Biochemist: The target is a DUF4430 domain-containing protein: MRNRLIWASATLALVIAACGSPSPTTSASPASTCVNAGAAHHAYLVVEHLSGASLQKCVGFAGDTIDGQTLMDQSTIAYQTQTFSFGKGVCAIDNEPAQYTECFPKNKPYWSLFIETGGVWAAAQTGYTAVNLHDKDALGWHYVDASDQNPSPPPLAKET

The starting minibinder is: MEVILEFREDKYPALKRAIEEYREEGATLEIEREDGEVERYEVDKDTSIRLKLPPPQIFFNPTGDDAEVVAVGDGAIVRLIPRRR

Here is the predicted structure of the unmutated complex.
Amino acid sequence: MRNRLIWASATLALVIAACGSPSPTTSASPASTCVNAGAAHHAYLVVEHLSGASLQKCVGFAGDTIDGQTLMDQSTIAYQTQTFSFGKGVCAIDNEPAQYTECFPKNKPYWSLFIETGGVWAAAQTGYTAVNLHDKDALGWHYVDASDQNPSPPPLAKET
Amino acid sequence: MEVILEFREDKYPALKRAIEEYREEGATLEIEREDGEVERYEVDKDTSIRLKLPPPQIFFNPTGDDAEVVAVGDGAIVRLIPRRR
């Protein structure tokens, strides 16, 4: 009598584990973290907090471009805006700041806006609603101290 | 009074171009602060403009006849309103 009959059942499980130790098909999967991942085009949102903590979102789209407001909205990131007569400003992203009285307060940290094209960040020339992104482009935000007059962009987007 | 615009021209070329164009045609510069206080200056190619803009969010008003440029940051809304003619 041998307790190795459990080994025969365990070898079937090990066969599954040994054969089932395939690399997950992660390299073949489309970016499962993308909203609308099956779409022809993908754009990214990259957010860096004052602490240096960062996150990335991915949004699929069918057209030649996606506008910055649609990207932000479809990413499902929590964010708060204020509508002015001249456009929409972003006041808070991903619960930072947790609370505020002014969208662009004097002498306080602020969200700096960037666009990544061809793997290179540049400061945005417009508010986010007027930005248009092509495939593999990114919208970037960095929350920086009031004294920072030359904020660095967030990390480069990683294609997913 | 002397009104001077100082900003990172290498980072904001569209804003630089708008300022150059609007000065040539003449423009109103408005500065609104958090308390709602508004300063107004008439500017043209002969006016010295000096205003330190923070790293702004910039808005172009594409609504046709009144194509203003707005820079927002550090408790200020700065409008450059062209005199279209």

Structural biologist: All structures and binding changes here are computed predictions, not measurements.

Biochemist: In the first trial, are the binder swaps P56K, F60L and R79K likely to harm binding?

Structural biologist: No, they are likely beneficial, and give us the running best. Unlike the proline, K56 hydrogen-bonds to the target's P105 backbone and rests against its Y110. L60 forms a backbone hydrogen bond to target T126, while K79 loses the arginine's bond to target S85. The lysine's reach at 56 may help, but no swap is isolated.

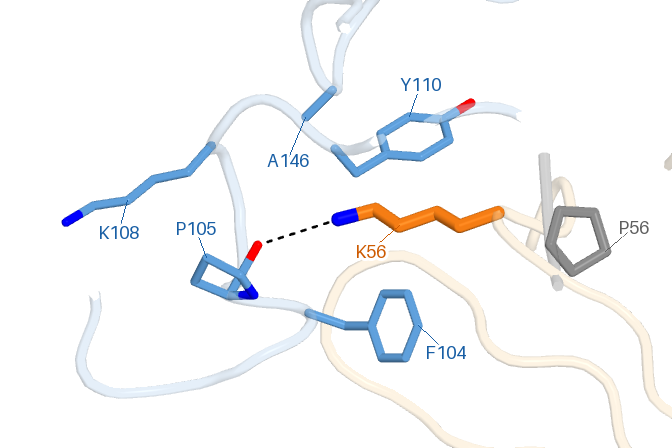
Binder swap P56K, old side chain gray and new orange, with target residues including P105 and Y110 in blue. Each close-up shows one of several predicted models, with close polar atoms joined by dashes; a bond that most other predictions lack is treated as absent in the text.

Biochemist: Tell me what adding K11M, L15I and L60M does to affinity.

Structural biologist: It lowers predicted affinity, so these are dropped. M11 lies against target A123 and P151 but loses the lysine's hydrogen bonds to N150 and the P151 backbone, which nonpolar contact may not repay. Position 15 still only grazes target Q125, and M60 trades the bond to target T126 for packing.

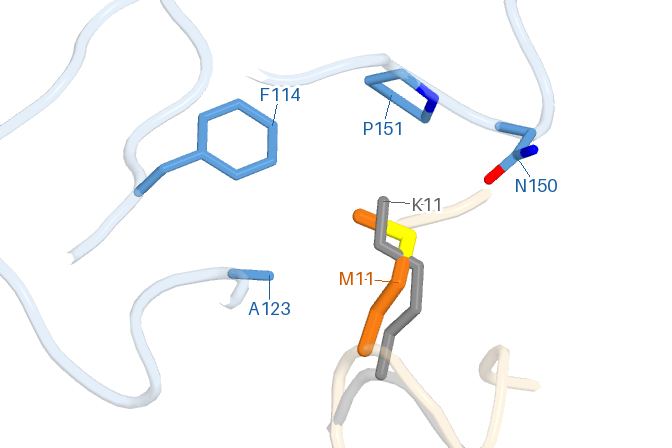
K11M beside target A123, N150 and P151.

Biochemist: Suppose Q57M and I77A are present. Is this a poorer binder?

Structural biologist: Yes, a far poorer one in the prediction. In the running best, Q57 touches target F104 and I77 touches target F86. The variant cannot be placed reliably, so there are no new contacts to explain the drop.

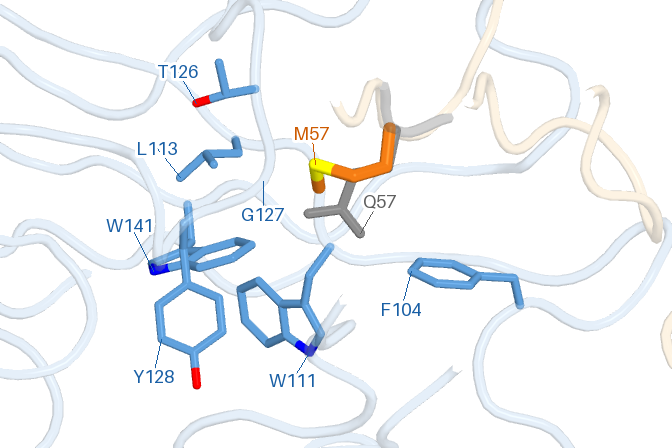
Q57M among target F104, W111 and G127.

Biochemist: How do Y22L and P54H change affinity?

Structural biologist: They probably raise it, and both are kept. Where the proline only brushes target Q149, H54 nestles against Y110, Q149 and P151, hydrogen-bonding to Y110 and the D148 backbone. A polar ring seems to suit this partly aromatic, partly polar patch. Binder position 22 has no lasting target contact either way, making H54 the likelier, though unproven, contributor.

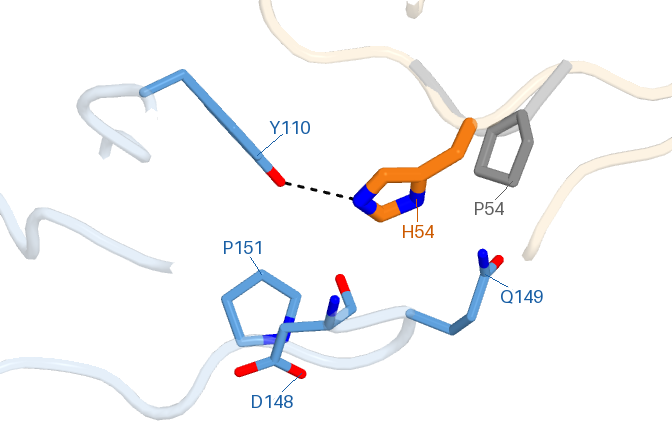
P54H with target Y110, D148, Q149 and P151.

Biochemist: Summarise the binding consequence of V72M with I77E.

Structural biologist: Greatly reduced predicted binding. M72 keeps the valine's contacts with target F86 and F104 and adds F84. E77 still meets target F86, but puts a charge where isoleucine offers a hydrophobic surface. That may be costly, as may the longer methionine.

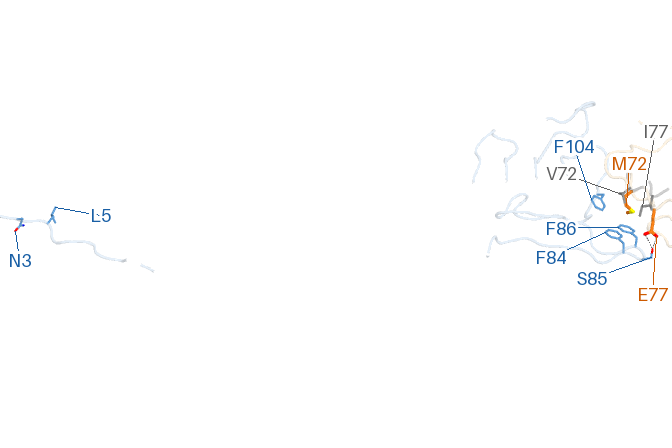
V72M and I77E near target F84, F86 and F104.

Biochemist: Are H54Q, Q57P and D65E likely to be harmful?

Structural biologist: Yes, likely very harmful, and no dependable bound arrangement emerges. The swaps alter the histidine bonded to target Y110, the glutamine against target F104 and the aspartate bonded to target S85. Proline could also distort the binder's strand, but the causes cannot be separated.

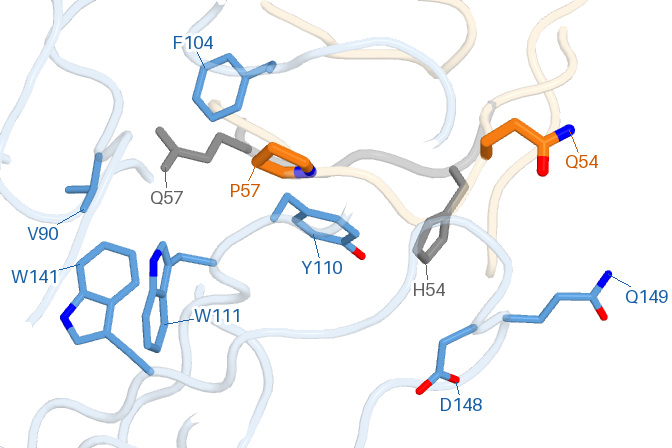
Q57P and H54Q with target F104, Y110, D148 and Q149.

Biochemist: What do E32K, F59V and K79R do to affinity?

Structural biologist: They lower computed affinity sharply. Binder F59 spans target F86, G87, K88 and G127, whereas valine reaches only F86 and G87, suggesting it is too small. The bond from binder H54 to target Y110 also goes. Position 32 stays out of contact, and R79, like the lysine, leans on target F86.

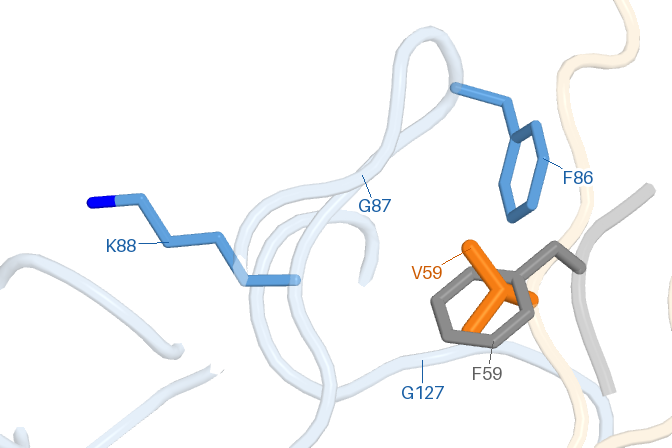
F59V beside target F86, G87, K88 and G127.

Biochemist: Suppose the binder carries P62W, V70Y and G75Q. Does it bind less well?

Structural biologist: Yes, it is expected to bind much less well. W62 loses the proline's contact with target F86, Q75 loses the glycine's faint touch on target K106, and binder D65 lets go of target S85. Y70 still meets F86. Perhaps the larger side chains fit poorly around that ring.

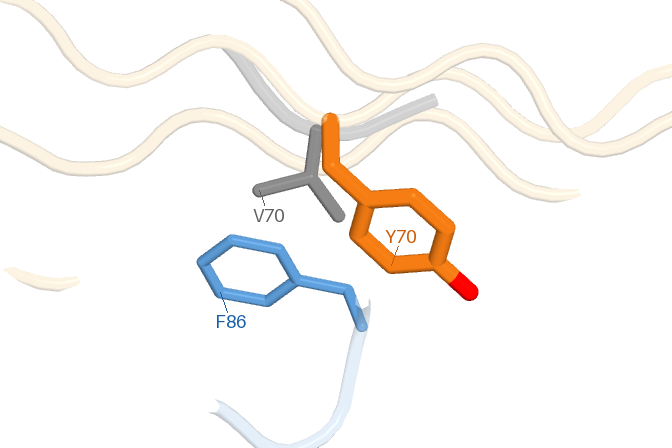
V70Y next to target F86.

Biochemist: How do I58T, G64R and V72M change affinity?

Structural biologist: They probably lower it a great deal. T58 keeps the backbone pairing with target G127 and adds a bond to the Q125 backbone, while M72 again reaches target F84. R64 settles against target S85, but binder D65 loses S85 and binder P62 loses target F86. The loop may need glycine's flexibility, although M72 is also a suspect.

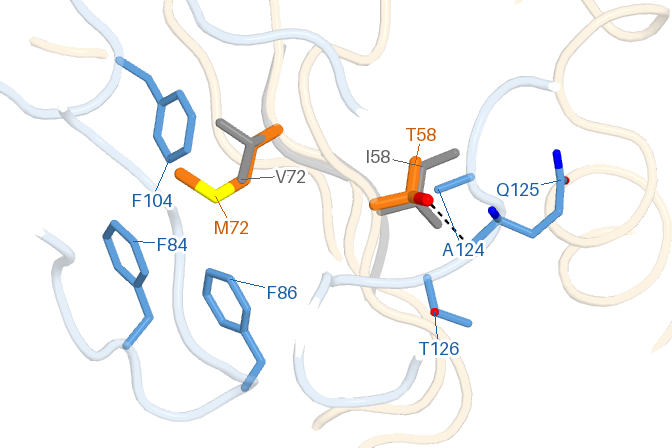
I58T and V72M with target F84, F86, F104 and Q125.

Biochemist: Sum up the effect of K11S, P13T and V70M.

Structural biologist: Much weaker modelled binding. In the running best, K11 bonds to target Q125 and N150, P13 rests on Q125, and V70 touches target F86. The variant's placement is too uncertain to tell which of these matters.

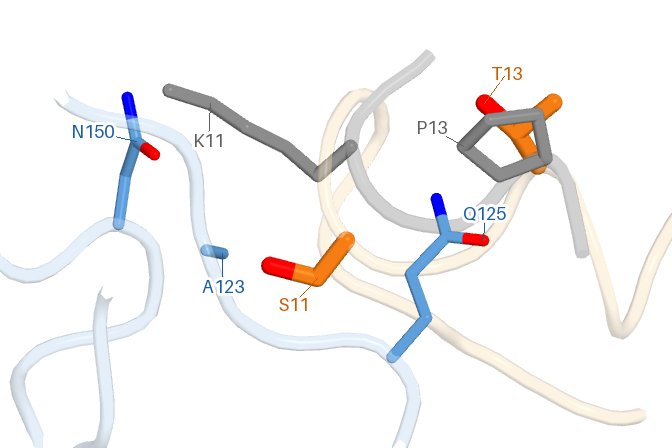
K11S and P13T near target A123, Q125 and N150.

Biochemist: Is combining K56N, Q57H and D74F likely to hurt binding?

Structural biologist: Yes, likely by a wide margin. N56 and H57 still touch target Y110 and F104 respectively, but the bond to target P105 disappears. F74 meets target Q149, abandoning the aspartate's contact with K106 and bond to the N107 backbone. Binder H54 also loses its bond to target D148, so lost polar anchoring is a plausible cause.

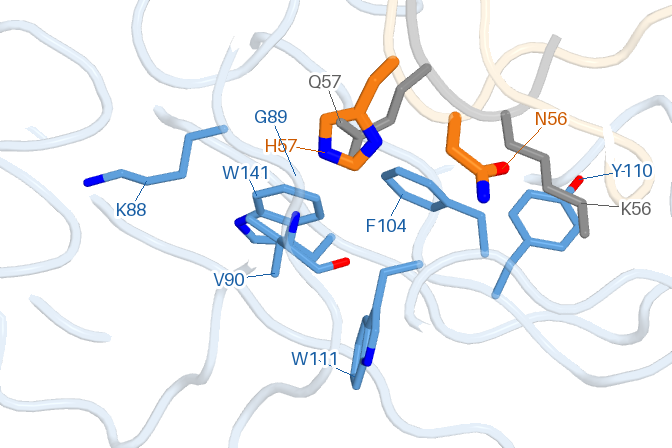
Q57H and K56N among target F104, Y110 and W111.

Biochemist: Tell me what R8T, H54Y and F59K do to affinity.

Structural biologist: They cut predicted affinity steeply, leaving no trustworthy complex to inspect. Binder R8 only skims target Q149 and N150, whereas H54 and F59 are closely engaged. Replacing the histidine or putting a charge near target F86 could each be responsible.

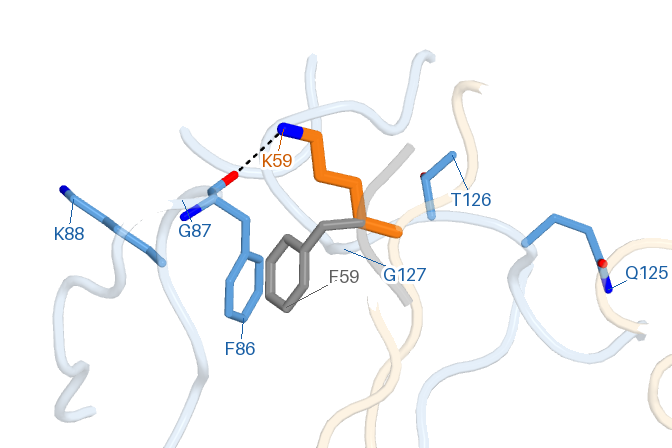
F59K with target F86, G87, K88 and G127.

Biochemist: With E34R and F59Q, would this be a poorer binder?

Structural biologist: Yes, far poorer, as modelled. R34 turns a like-charge encounter with target E102 into a salt bridge. However, Q59 keeps only target F86, losing G87, K88 and G127, and binder K79 leaves F86. Losing the aromatic ring may outweigh any electrostatic gain.

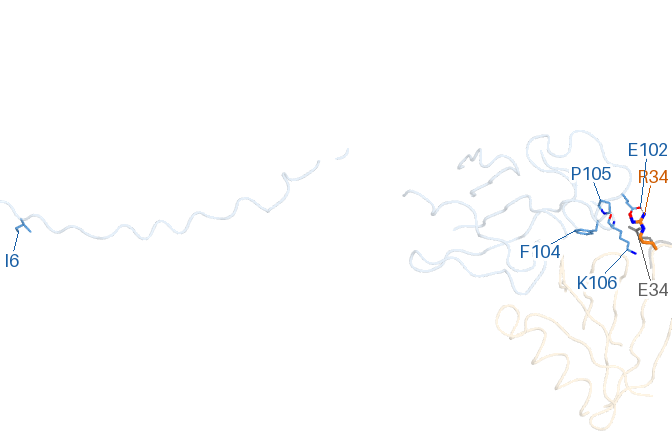
E34R beside target E102 and K106.

Biochemist: How does affinity respond to K56P and Q57P?

Structural biologist: It probably falls a long way. The prolines give up the contacts with target P105, Y110 and F104, the binder shifts, and its H54 loses the bond to Y110. The starting design accommodates P56, so P57 or the consecutive pair may be distorting the strand.

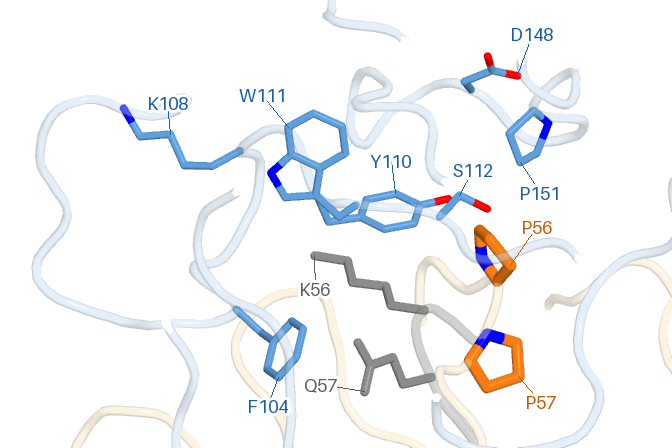
K56P and Q57P near target F104, Y110 and W111.

Biochemist: Summarise the binding consequence of A14L, E34S and A71I.

Structural biologist: Enhanced predicted binding, and all three join the running best. S34 removes a negative charge near target E102, though it gives up the bond to the K106 backbone. L14 keeps the alanine's contacts with target Q125, and position 71 stays off the interface. Relief of repulsion is a reasonable guess, but S34 is never tested alone.

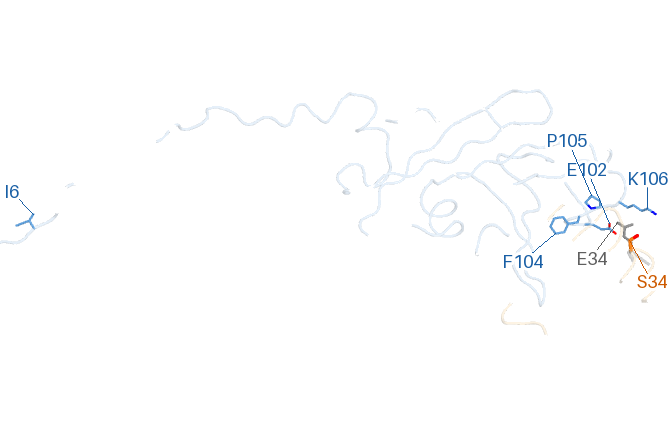
E34S beside target E102 and K106.

Biochemist: Are Y12R and P13S likely to harm binding?

Structural biologist: Yes, likely severely. Y12 sits against target A123 and P13 against target Q125, but their replacements make only glancing contact, and binder K11 loses its backbone bond to Q125. The rings may both supply packing and hold this segment in shape.

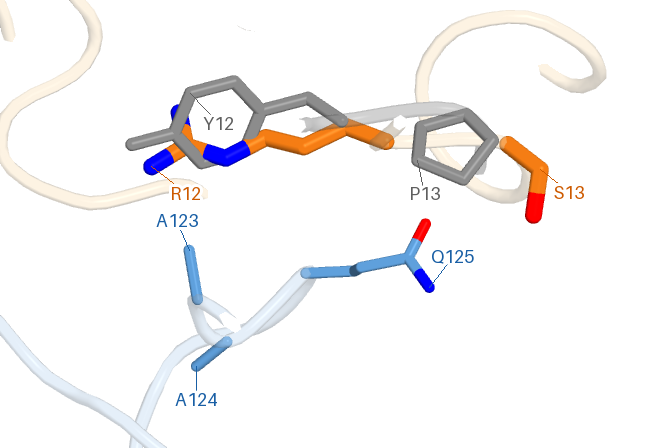
Y12R and P13S with target A123, A124 and Q125.

Biochemist: Which design is best overall?

Structural biologist: The one carrying A14L, Y22L, E34S, P54H, P56K, F60L, A71I and R79K. It is predicted to bind far better than the starting design, with a confidently modelled interface: MEVILEFREDKYPLLKRAIEELREEGATLEIERSDGEVERYEVDKDTSIRLKLHPKQIFLNPTGDDAEVVIVGDGAIVKLIPRRR

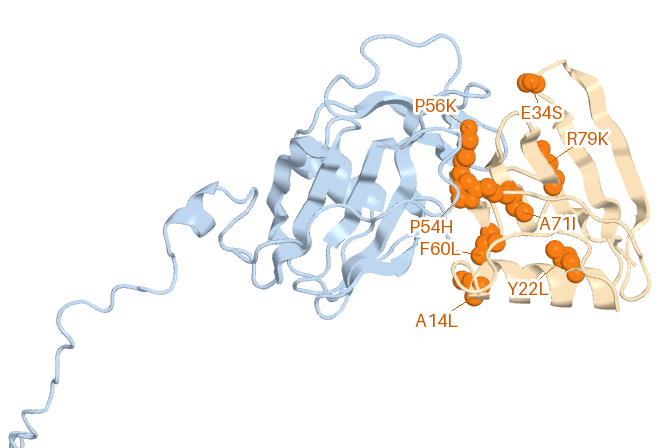
The final complex, target pale blue and binder pale orange, with side chains that differ from the start as orange spheres.

Biochemist: So what does this target want from a binder?

Structural biologist: The predictions favor hydrophobic cover for target F86, supplied by binder F59, P62, V70, V72 and I77, with K79 alongside. Position 59 appears to need its aromatic ring, which also reaches target G87, K88 and G127. On the same binder strand, I58 pairs its backbone with target G127, Q57 meets F104, K56 meets Y110 and L60 meets T126.

Around that core they favor polar anchors: histidine at 54 for target Y110 and Q149, lysine at 11 for target N150, and aspartates at 65 and 74 for target S85 and N107. Binder Y12 and P13 supply rings against target A123 and Q125, and a small neutral residue seems to suit position 34, near target E102.

They disfavor designs with a smaller or polar residue at 59, proline at 57, charge at 77, extra bulk around target F86, or disrupted contacts at binder positions 11 to 13. Because the swaps come in groups, each of these preferences remains an inference.